The surface covered by this nanobody was a stretch of β-strands and adjoining loops on a DUF1579 domain-containing protein from Saprospiraceae. It combined exposed isoleucines and aromatic residues with several acidic side chains and an arginine.

Target sequence: MKKEIENKDFQYEYTGAQYSERELLFKGLKPLTGKQLRKLITNKTVYGDYTMGYKFIADIHESGDTEGINHVGSRDFGKWTIDEDANTLQLVWENHWLDTVTRAYEMNGHIEFYDVDTGRWRTSFKIFENWEKE

Starting nanobody: QVQLVETGGGLVQAGGSLRLSCAASGNISNIRVMGWYRQAPGKQRELVAAIFRRGIAFYADSVQGRFTISRDNAKNAVYLQMNSLTPEDTAVYFCNAALSRRVSGGDGGEYWGQGTQVTVSS

Here is the predicted structure of the unmutated complex.
Amino acid sequence: MKKEIENKDFQYEYTGAQYSERELLFKGLKPLTGKQLRKLITNKTVYGDYTMGYKFIADIHESGDTEGINHVGSRDFGKWTIDEDANTLQLVWENHWLDTVTRAYEMNGHIEFYDVDTGRWRTSFKIFENWEKE
Amino acid sequence: QVQLVETGGGLVQAGGSLRLSCAASGNISNIRVMGWYRQAPGKQRELVAAIFRRGIAFYADSVQGRFTISRDNAKNAVYLQMNSLTPEDTAVYFCNAALSRRVSGGDGGEYWGQGTQVTVSS
């Protein structure tokens, strides 16, 4: 019986954002509510992009903790907070991977995050895996 | 205390293959990510490949398609199958293992092996 787990090749390419937030709004998209976003990301391992060309894997724990590794082997740890009145996700990282407050849009099976003050794209969550309970 | 022990390094001719193995020992039962880094003389250490418990992995662009990472969660072991080796792959290869900060009590425990030399002759 084979006990080794071979990799699933993580083949997605870095894409960043295809559209500005203004362009999404012009297309008629609305931000996800904080409740919608919490349901989508809590207790998930997410795979995605963030600014400056990085790919990442991160765990989003219901406690408000997050931790990740990027494709060059850098690790970070942080906190995520959803404000359900403002419908925002805040990320704060110990090593400052991506400190931001964002609005989120669901597009093409991804969640795309834009800075609430500037409208600039900050990160995408592209692939979601449920955690196994331990 | 966790210790990582690498095996499988050595000298091989270009075009050849090697398989690296690394096992964690100690009181640790659930490692979030295991992987391999390498460092050639005069260069910074770089990620070669990392694999998560469920088999999702990152690879460095320079090894994509030539190297395959795998893990055995019951043994806390990670393996690197290295095919089509070139002299540019010559380096000391280090095993790495990391726990979730939640499991390690908030420290995010990260462990390194002592390294194994891989030398690819032309």
């Amino acid at each position: 019986m084979k006990k080794e787990i071979e990799n699933k090749d993580f083949q997605y390419e870095y894409t960043g954002a295809q559209y500005s937030e203004r362009e999404l709004l012009f297309k008629g998209l609305k931000p996800l509510t904080g409740k919608q976003l919490r349901k989508l990301i809590t207790n998930k391992t997410v795979y995605g992009d963030y600014t400056m060309g990085y790919k990442f894997i991160a765990d989003i724990h219901e406690s408000g903790d997050t931790e990740g590794i990027n494709h060059v082997g850098s690790r970070d740890f942080g906190k995520w907070t959803i404000d359900e009145d403002a419908n925002t996700l805040q990320l704060v990282w110990e090593n400052h991977w991506l400190d931001t407050v964002t609005r989120a849009y669901e597009m093409n099976g991804h969640i795309e995050f834009y800075d609430v003050d500037t409208g600039r794209w900050r990160t995408s969550f592209k692939i979601f895996e449920n955690w196994e309970k331990e | 205390q966790v210790q990582l022990v690498e095996t499988g390094g050595g000298l091989v001719q270009a075009g050849g293959s090697l398989r690296l193995s690394c096992a964690a020992s100690g009181n640790i039962s659930n490692i979030r990510v295991m992987g391999w880094y390498r460092q050639a003389p005069g260069k910074q250490r770089e990620l070669v490949a990392a694999i998560f418990r469920r088999g999702i992995a990152f690879y460095a662009d320079s090894v994509q398609g030539r190297f395959t990472i795998s893990r055995d969660n019951a043994k806390n072991a990670v393996y690197l199958q290295m095919n089509s080796l070139t002299p540019e792959d010559t380096a000391v290869y280090f095993c790495n293992a990391a726990l979730s900060r939640r499991v390690s009590g908030g420290d995010g425990g990260e462990y390194w092996g002592q390294g194994t030399q891989v030398t690819v002759s032309s």

Residues are numbered sequentially along each chain, not by an antibody scheme. Every structure and change in binding described here was computed, not measured.

At the outset, the binder's CDR2 lay over target Ile57 and Ile69, CDR1 reached Asp59 and Glu67, and CDR3 met Glu67, Arg75, Phe77 and Glu94. The framework ran alongside the target's N-terminal loop. Each step altered the parent sequence, the best design up to that point, and was judged against it.

In the first step, Ala98Tyr was predicted to be detrimental to binding. The CDR3 alanine had rested against target Arg75; tyrosine kept that contact, reached Phe77 and hydrogen-bonded to Glu67. Arg75 found new partners in binder Asn96 and Glu110 but lost its bond to the Leu99 backbone. The added contacts apparently did not repay the cost of accommodating a large ring, and alanine stayed.

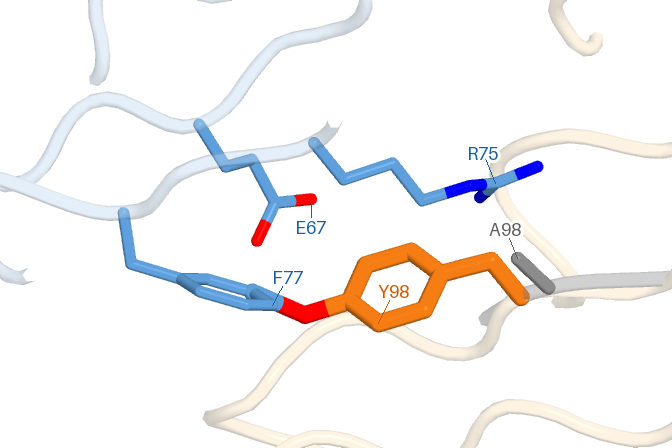
Ala98Tyr beside target Glu67, Arg75 and Phe77, with the old side chain gray, the new one orange and target residues blue. Each close-up shows one of several predicted models, with close polar atoms joined by dashes; the text goes by what most predictions agree on, which may be fewer bonds.

With Phe58Gln+Gly108Glu included, the binder was expected to fall far short of the parent sequence. Phe58 in CDR2 had nestled among target Lys55, Phe56, Ile57, Ile69, Asn70 and His71, while the backbone of Gly108 in CDR3 bonded to Arg75. The variant could not be placed reliably. A polar amide may have suited the hydrophobic patch poorly, or the loop may have needed glycine's flexibility.

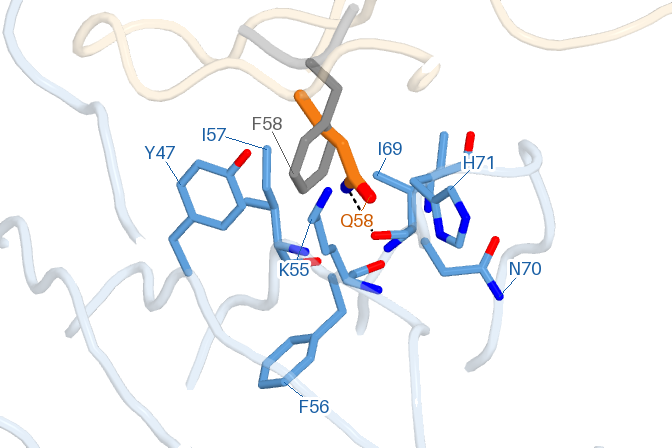
Phe58Gln among target Lys55, Phe56, Ile57, Ile69 and His71.

In the next model, Phe52Leu+Ser100Lys made the binder less adherent to the target. Leucine in CDR2 kept the phenylalanine's contact with target Ile57 but exchanged Ile69 for Glu129. Lysine in CDR3 only grazed target Glu67, to which serine had hydrogen-bonded, so opposite charges did not guarantee pairing. The binder shifted, its Arg101 lost a salt bridge to target Glu94, and the pair was dropped.

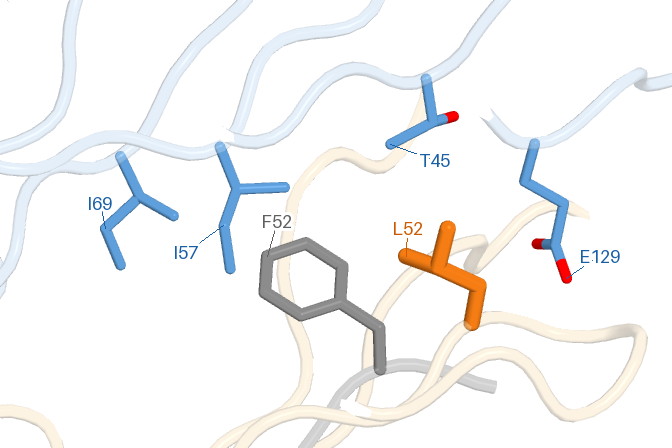
Phe52Leu with target Thr45, Ile57, Ile69 and Glu129.

Phe52Tyr came next, its predicted binding probably indistinguishable from that of the parent sequence. The ring stayed on target Ile57, traded Ile69 for Thr45 and gained a hydrogen bond to the Ile57 backbone, while binder Arg102 lost one to target His61. The site seemed to tolerate a polar group, but phenylalanine was retained.

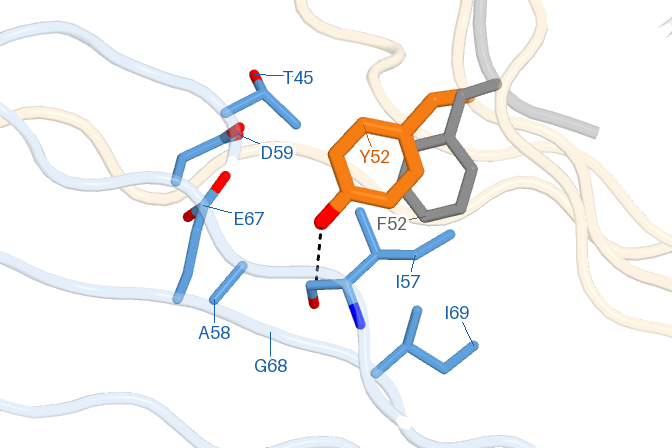
Phe52Tyr with target Thr45, Ile57, Asp59 and Ile69.

For computed binding, Arg101Tyr+Arg102Ser was severely detrimental. In CDR3, Arg101 had lain on target Phe77, paired with Glu94 and bonded through its backbone to Glu67; Arg102 had engaged target His61. No dependable arrangement emerged for the variant. Removing positive charge near acidic residues was a plausible cause, although this step could not apportion the loss between the arginines.

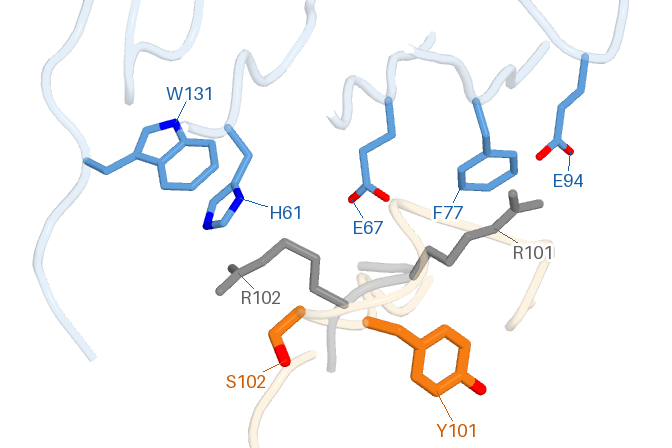
Arg101Tyr+Arg102Ser laid onto the earlier design's pose, with target His61, Glu67, Phe77 and Glu94.

A binder carrying Arg53Leu+Gly108Trp was predicted to underperform the parent sequence. Position 53 in CDR2 hardly reached the target with either side chain. Tryptophan leaned on target Arg75, which gained a salt bridge to binder Glu110 but lost its bonds to the backbone at 99 and 108. Packing may have been a poor substitute for those bonds, and neither change was kept.

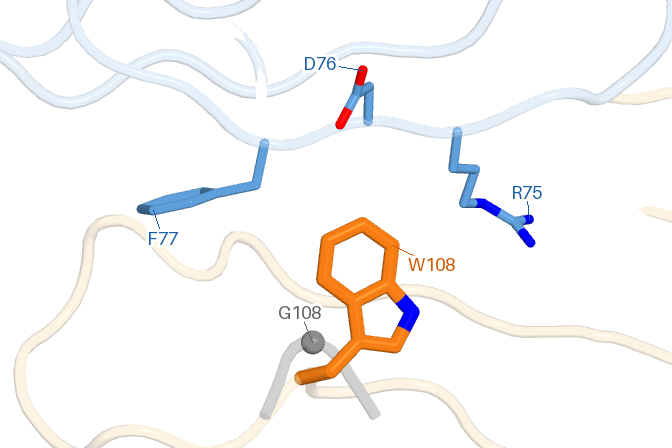
Gly108Trp with target Arg75, Asp76 and Phe77.

As modelled, Arg53Lys+Arg102His left the binder no more or less attracted to the target. Lys53 remained peripheral. His102 still lay against target His61, but also touched Asp65 and Glu67 and directed its hydrogen bond to Asp65. Neither arginine appeared indispensable, though the parent sequence stood.

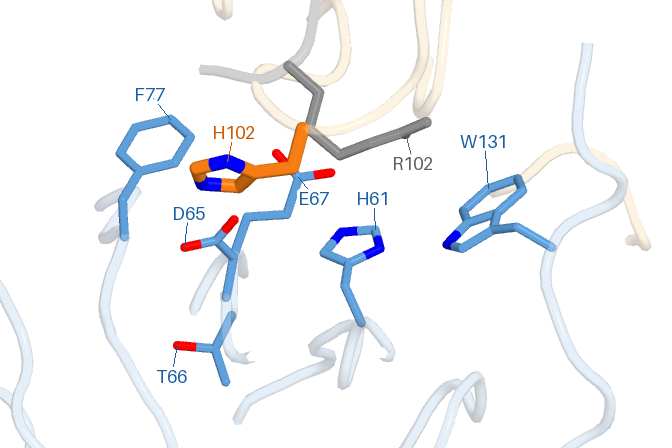
Arg102His with target His61, Asp65 and Glu67.

Next was Asn30Ile+Arg53Tyr, probably level with the parent sequence in predicted affinity. Position 30 in CDR1 skimmed the target's acidic C-terminal end before and after. Tyr53 settled against target Glu132, while the binder's Leu99 backbone lost its bond to Arg75. Extra hydrophobic surface at this polar rim brought no evident return and was not adopted.

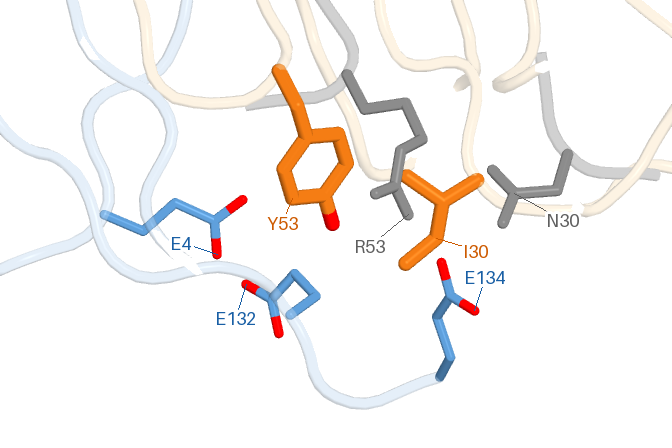
Asn30Ile+Arg53Tyr with target Glu4, Glu132 and Glu134.

Phe58Gly+Leu99Ser was highly unfavorable to predicted binding, and no trustworthy complex was obtained. Glycine removed all the side-chain packing that Phe58 had supplied around target Ile57 and His71. Leu99 in CDR3 had bonded to target Arg75 through its backbone, which serine could in principle also do. Suspicion thus fell on position 58, without proof.

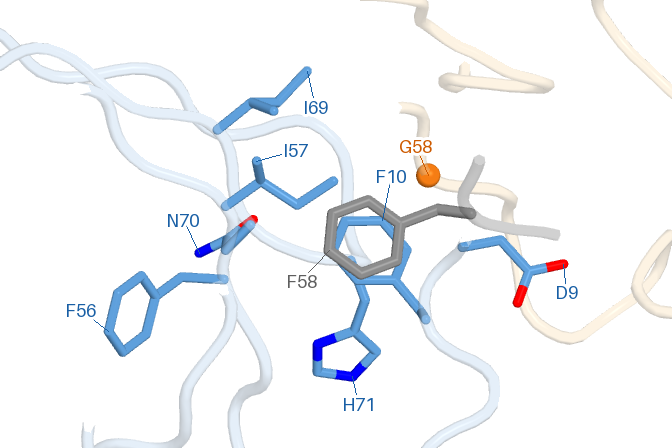
Phe58Gly with target Phe56, Ile57, Ile69, Asn70 and His71.

With Phe58Ile+Arg102Ser in place, the binder was expected to outbind the parent sequence, and both changes were carried forward. Isoleucine preserved the ring's contacts except that with target Ile69, suggesting that this patch needed hydrophobic bulk but not aromaticity. Ser102 gave up target His61 and only brushed Asp65, and binder Ser70 lost its bond to target Glu4. These contacts did not explain the gain. Serine's presence in an improved design did, however, implicate Arg101Tyr in the earlier loss.

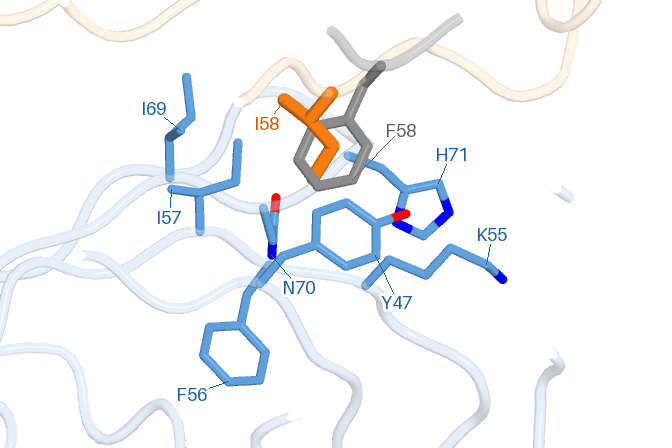
Phe58Ile among target Lys55, Phe56, Ile57, Ile69, Asn70 and His71.

On this new background, Ile58Tyr+Ser100Lys rendered the modelled binder far less adherent. Ile58 had occupied the patch around target Ile57, and Ser100 had bonded to Glu67; their replacements yielded no reliable placement. A hydroxyl may have been hard to bury at 58, but Lys100 had already accompanied one setback, so either change could have been responsible.

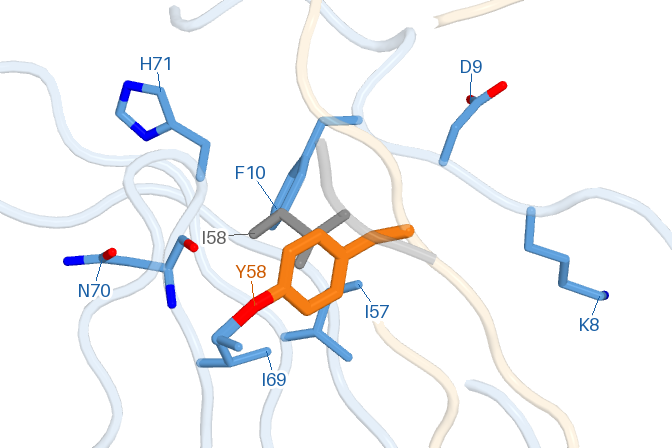
Ile58Tyr with target Phe10, Ile57, Ile69, Asn70 and His71.

Phe52Lys+Arg54Gly followed, probably tighter than the parent sequence by prediction, and both changes were kept. Lysine retained the phenylalanine's packing on target Thr45 and Ile57 and turned a simple contact with Asp59 into a salt bridge. A hydrocarbon stem with a charged tip suits such a boundary between nonpolar and acidic surface. Nearby in CDR2, Arg54 had by then made only glancing contacts, whereas the Gly54 backbone bonded to target Glu129. Binder Ala50 gained contact with target Ile69, and binder Ile56 with Val46 and Phe128, as though the two changes together seated the loop more closely.

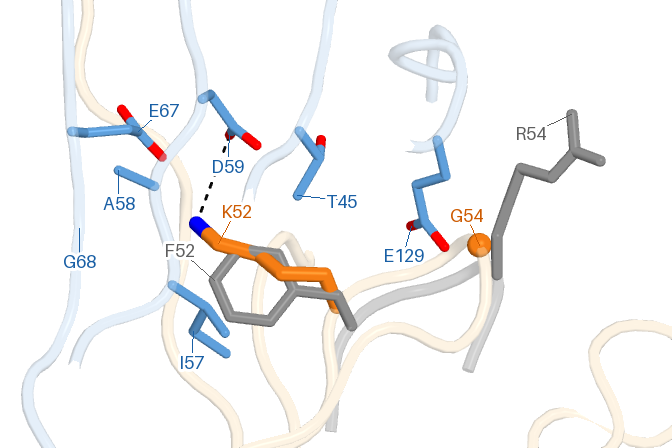
Phe52Lys+Arg54Gly with target Thr45, Ile57, Asp59 and Glu129.

Gly54Pro+Ala57Leu was computed to harm binding and was discarded. Proline, which restricts the backbone and lacks an amide hydrogen, lost glycine's bond to target Glu129. Leucine, also in CDR2, engaged target Tyr47 and Ile57 as faintly as alanine had. The binder moved, and its Arg32 let go of target Trp131 and Glu132, consistent with a distorted loop disturbing its neighbors.

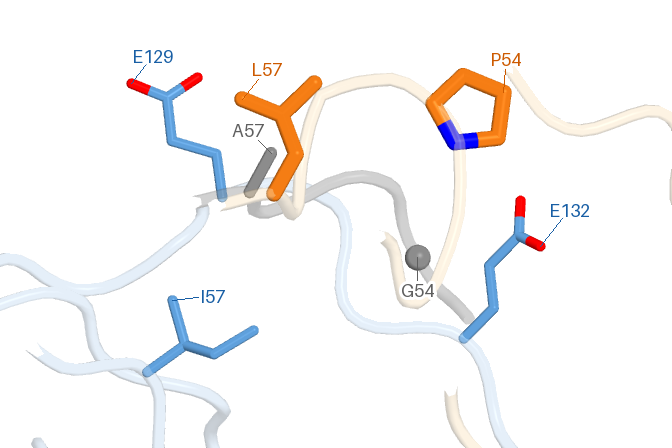
Gly54Pro+Ala57Leu with target Ile57, Glu129 and Glu132.

With Ala50Met+Lys52Leu, the binder was predicted to trail the parent sequence by a wide margin. Methionine in CDR2 kept alanine's contact with target Ile69 and extended to Gly73, but Leu52 held only Ile57, forfeiting Thr45 and the Asp59 salt bridge. New backbone bonds to target Lys8 did not compensate. The lost charge pair was a likely cause, though crowding by methionine could have contributed.

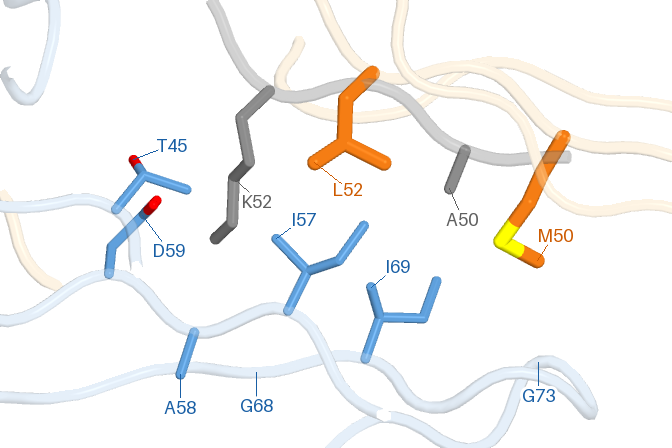
Ala50Met+Lys52Leu with target Thr45, Ile57, Asp59, Ile69 and Gly73.

In the calculations, Ile31Phe made the binder adhere more firmly, and it joined the parent sequence. The CDR1 isoleucine had scarcely reached target Glu134, and phenylalanine made no persistent contact at all. Its neighbors gained packing, Asn30 on target Glu134 and Arg32 on Asp59, while binder Leu99 lost its bond to Arg75. The benefit was presumably indirect, perhaps through the shape of CDR1.

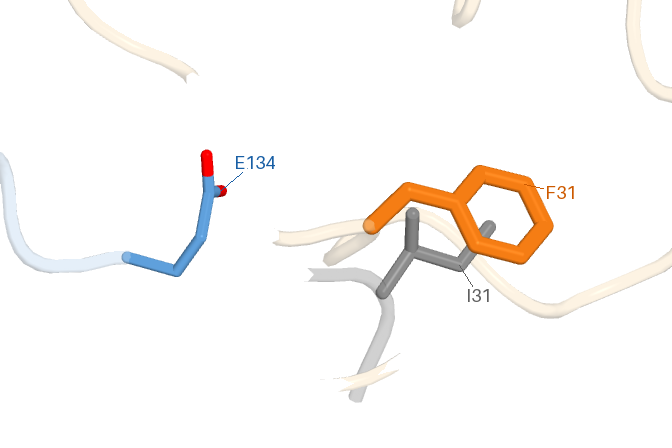
Ile31Phe with target Glu134.

Then came Ile56Val, probably looser than the parent sequence in predicted binding. This CDR2 isoleucine had spanned target Thr45, Val46, Tyr47, Ile57 and Ile127 through Glu129. Valine, one carbon smaller, picked up Phe10 but lost Val46, Ile127 and Glu129, and the binder's backbone bonds from 54 and 56 to Glu129 disappeared. The longer side chain seemed to fill the site better and was retained.

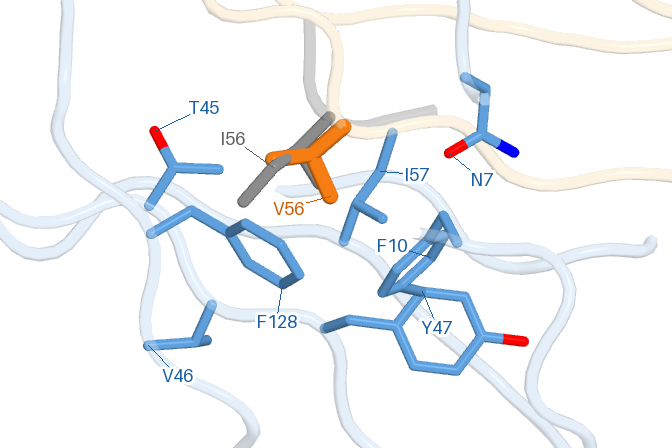
Ile56Val with target Phe10, Thr45, Val46, Tyr47, Ile57 and Phe128.

Ser29Arg+Arg101Asn was strongly detrimental to modelled binding. Position 29 in CDR1 had no lasting contact in either form. Asn101 touched target Glu67 but lost arginine's backbone bond to it, along with the Phe77 packing and Glu94 salt bridge. This second large loss on replacing Arg101 suggested that its reach and charge mattered, although it was never changed alone.

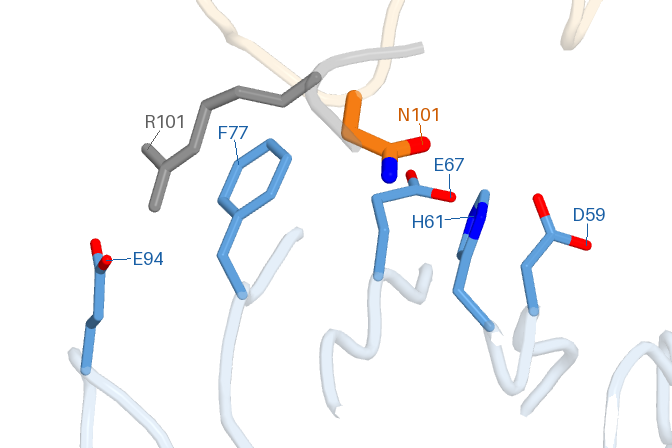
Arg101Asn with target Glu67, Phe77 and Glu94.

A binder bearing Arg32Tyr+Arg53Asn was expected to bind less well than the parent sequence. Arg32 in CDR1 had paired with target Asp59, rested on Trp131 and hydrogen-bonded to Thr45 and the Glu132 backbone. Tyrosine touched Asp59 and Glu67 and bonded to the latter's backbone, but offered no charge. Position 53 stayed marginal, so the loss more likely arose at 32. Neither change was kept.

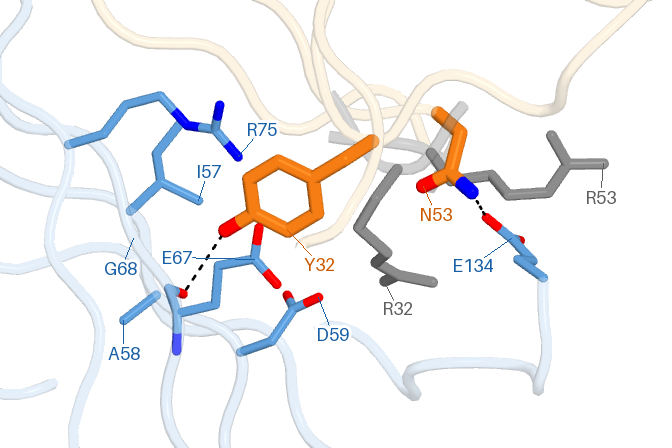
Arg32Tyr+Arg53Asn with target Asp59, Glu67 and Glu134.

The best design overall carried Ile31Phe+Phe52Lys+Arg54Gly+Phe58Ile+Arg102Ser. It was predicted to bind far better than the starting nanobody, with a confidently modelled interface.

Final sequence: QVQLVETGGGLVQAGGSLRLSCAASGNISNFRVMGWYRQAPGKQRELVAAIKRGGIAIYADSVQGRFTISRDNAKNAVYLQMNSLTPEDTAVYFCNAALSRSVSGGDGGEYWGQGTQVTVSS

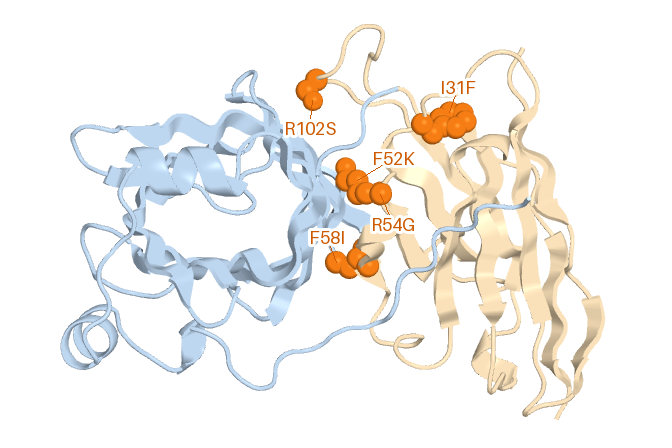
The whole final complex, with the target pale blue, the binder pale orange and side chains that differ from the start as orange spheres.

The predictions favored a binder with a hydrophobic center in CDR2 and positive charges aimed at particular carboxylates. At the center, isoleucines at binder positions 56 and 58 covered the surface around target Tyr47 and Ile57. Binder Lys52 and Arg32 paired with target Asp59, and binder Arg101 lay across Phe77 to reach Glu94, each combining packing with a salt bridge. Small residues completed the fit: Ala50 against target Ile69, Gly54 bonded to Glu129, and serines at 100 and 102 bonded to Glu67. Phenylalanine was preferred at 31 despite having no steady target contact. Positive charge appeared dispensable at 53, 54 and 102.

The predictions argued against shortening Ile56 or placing tyrosine at 98, each tested alone. With the lesser certainty of paired changes, they also disfavored neutral replacements for Arg32, Lys52 or Arg101; glycine, glutamine or tyrosine at 58; proline at 54; lysine at 100; and larger residues at 50 or 108. Added contacts alone were a poor guide, and the favored side chains were generally those whose size and charge matched the target surface beside them.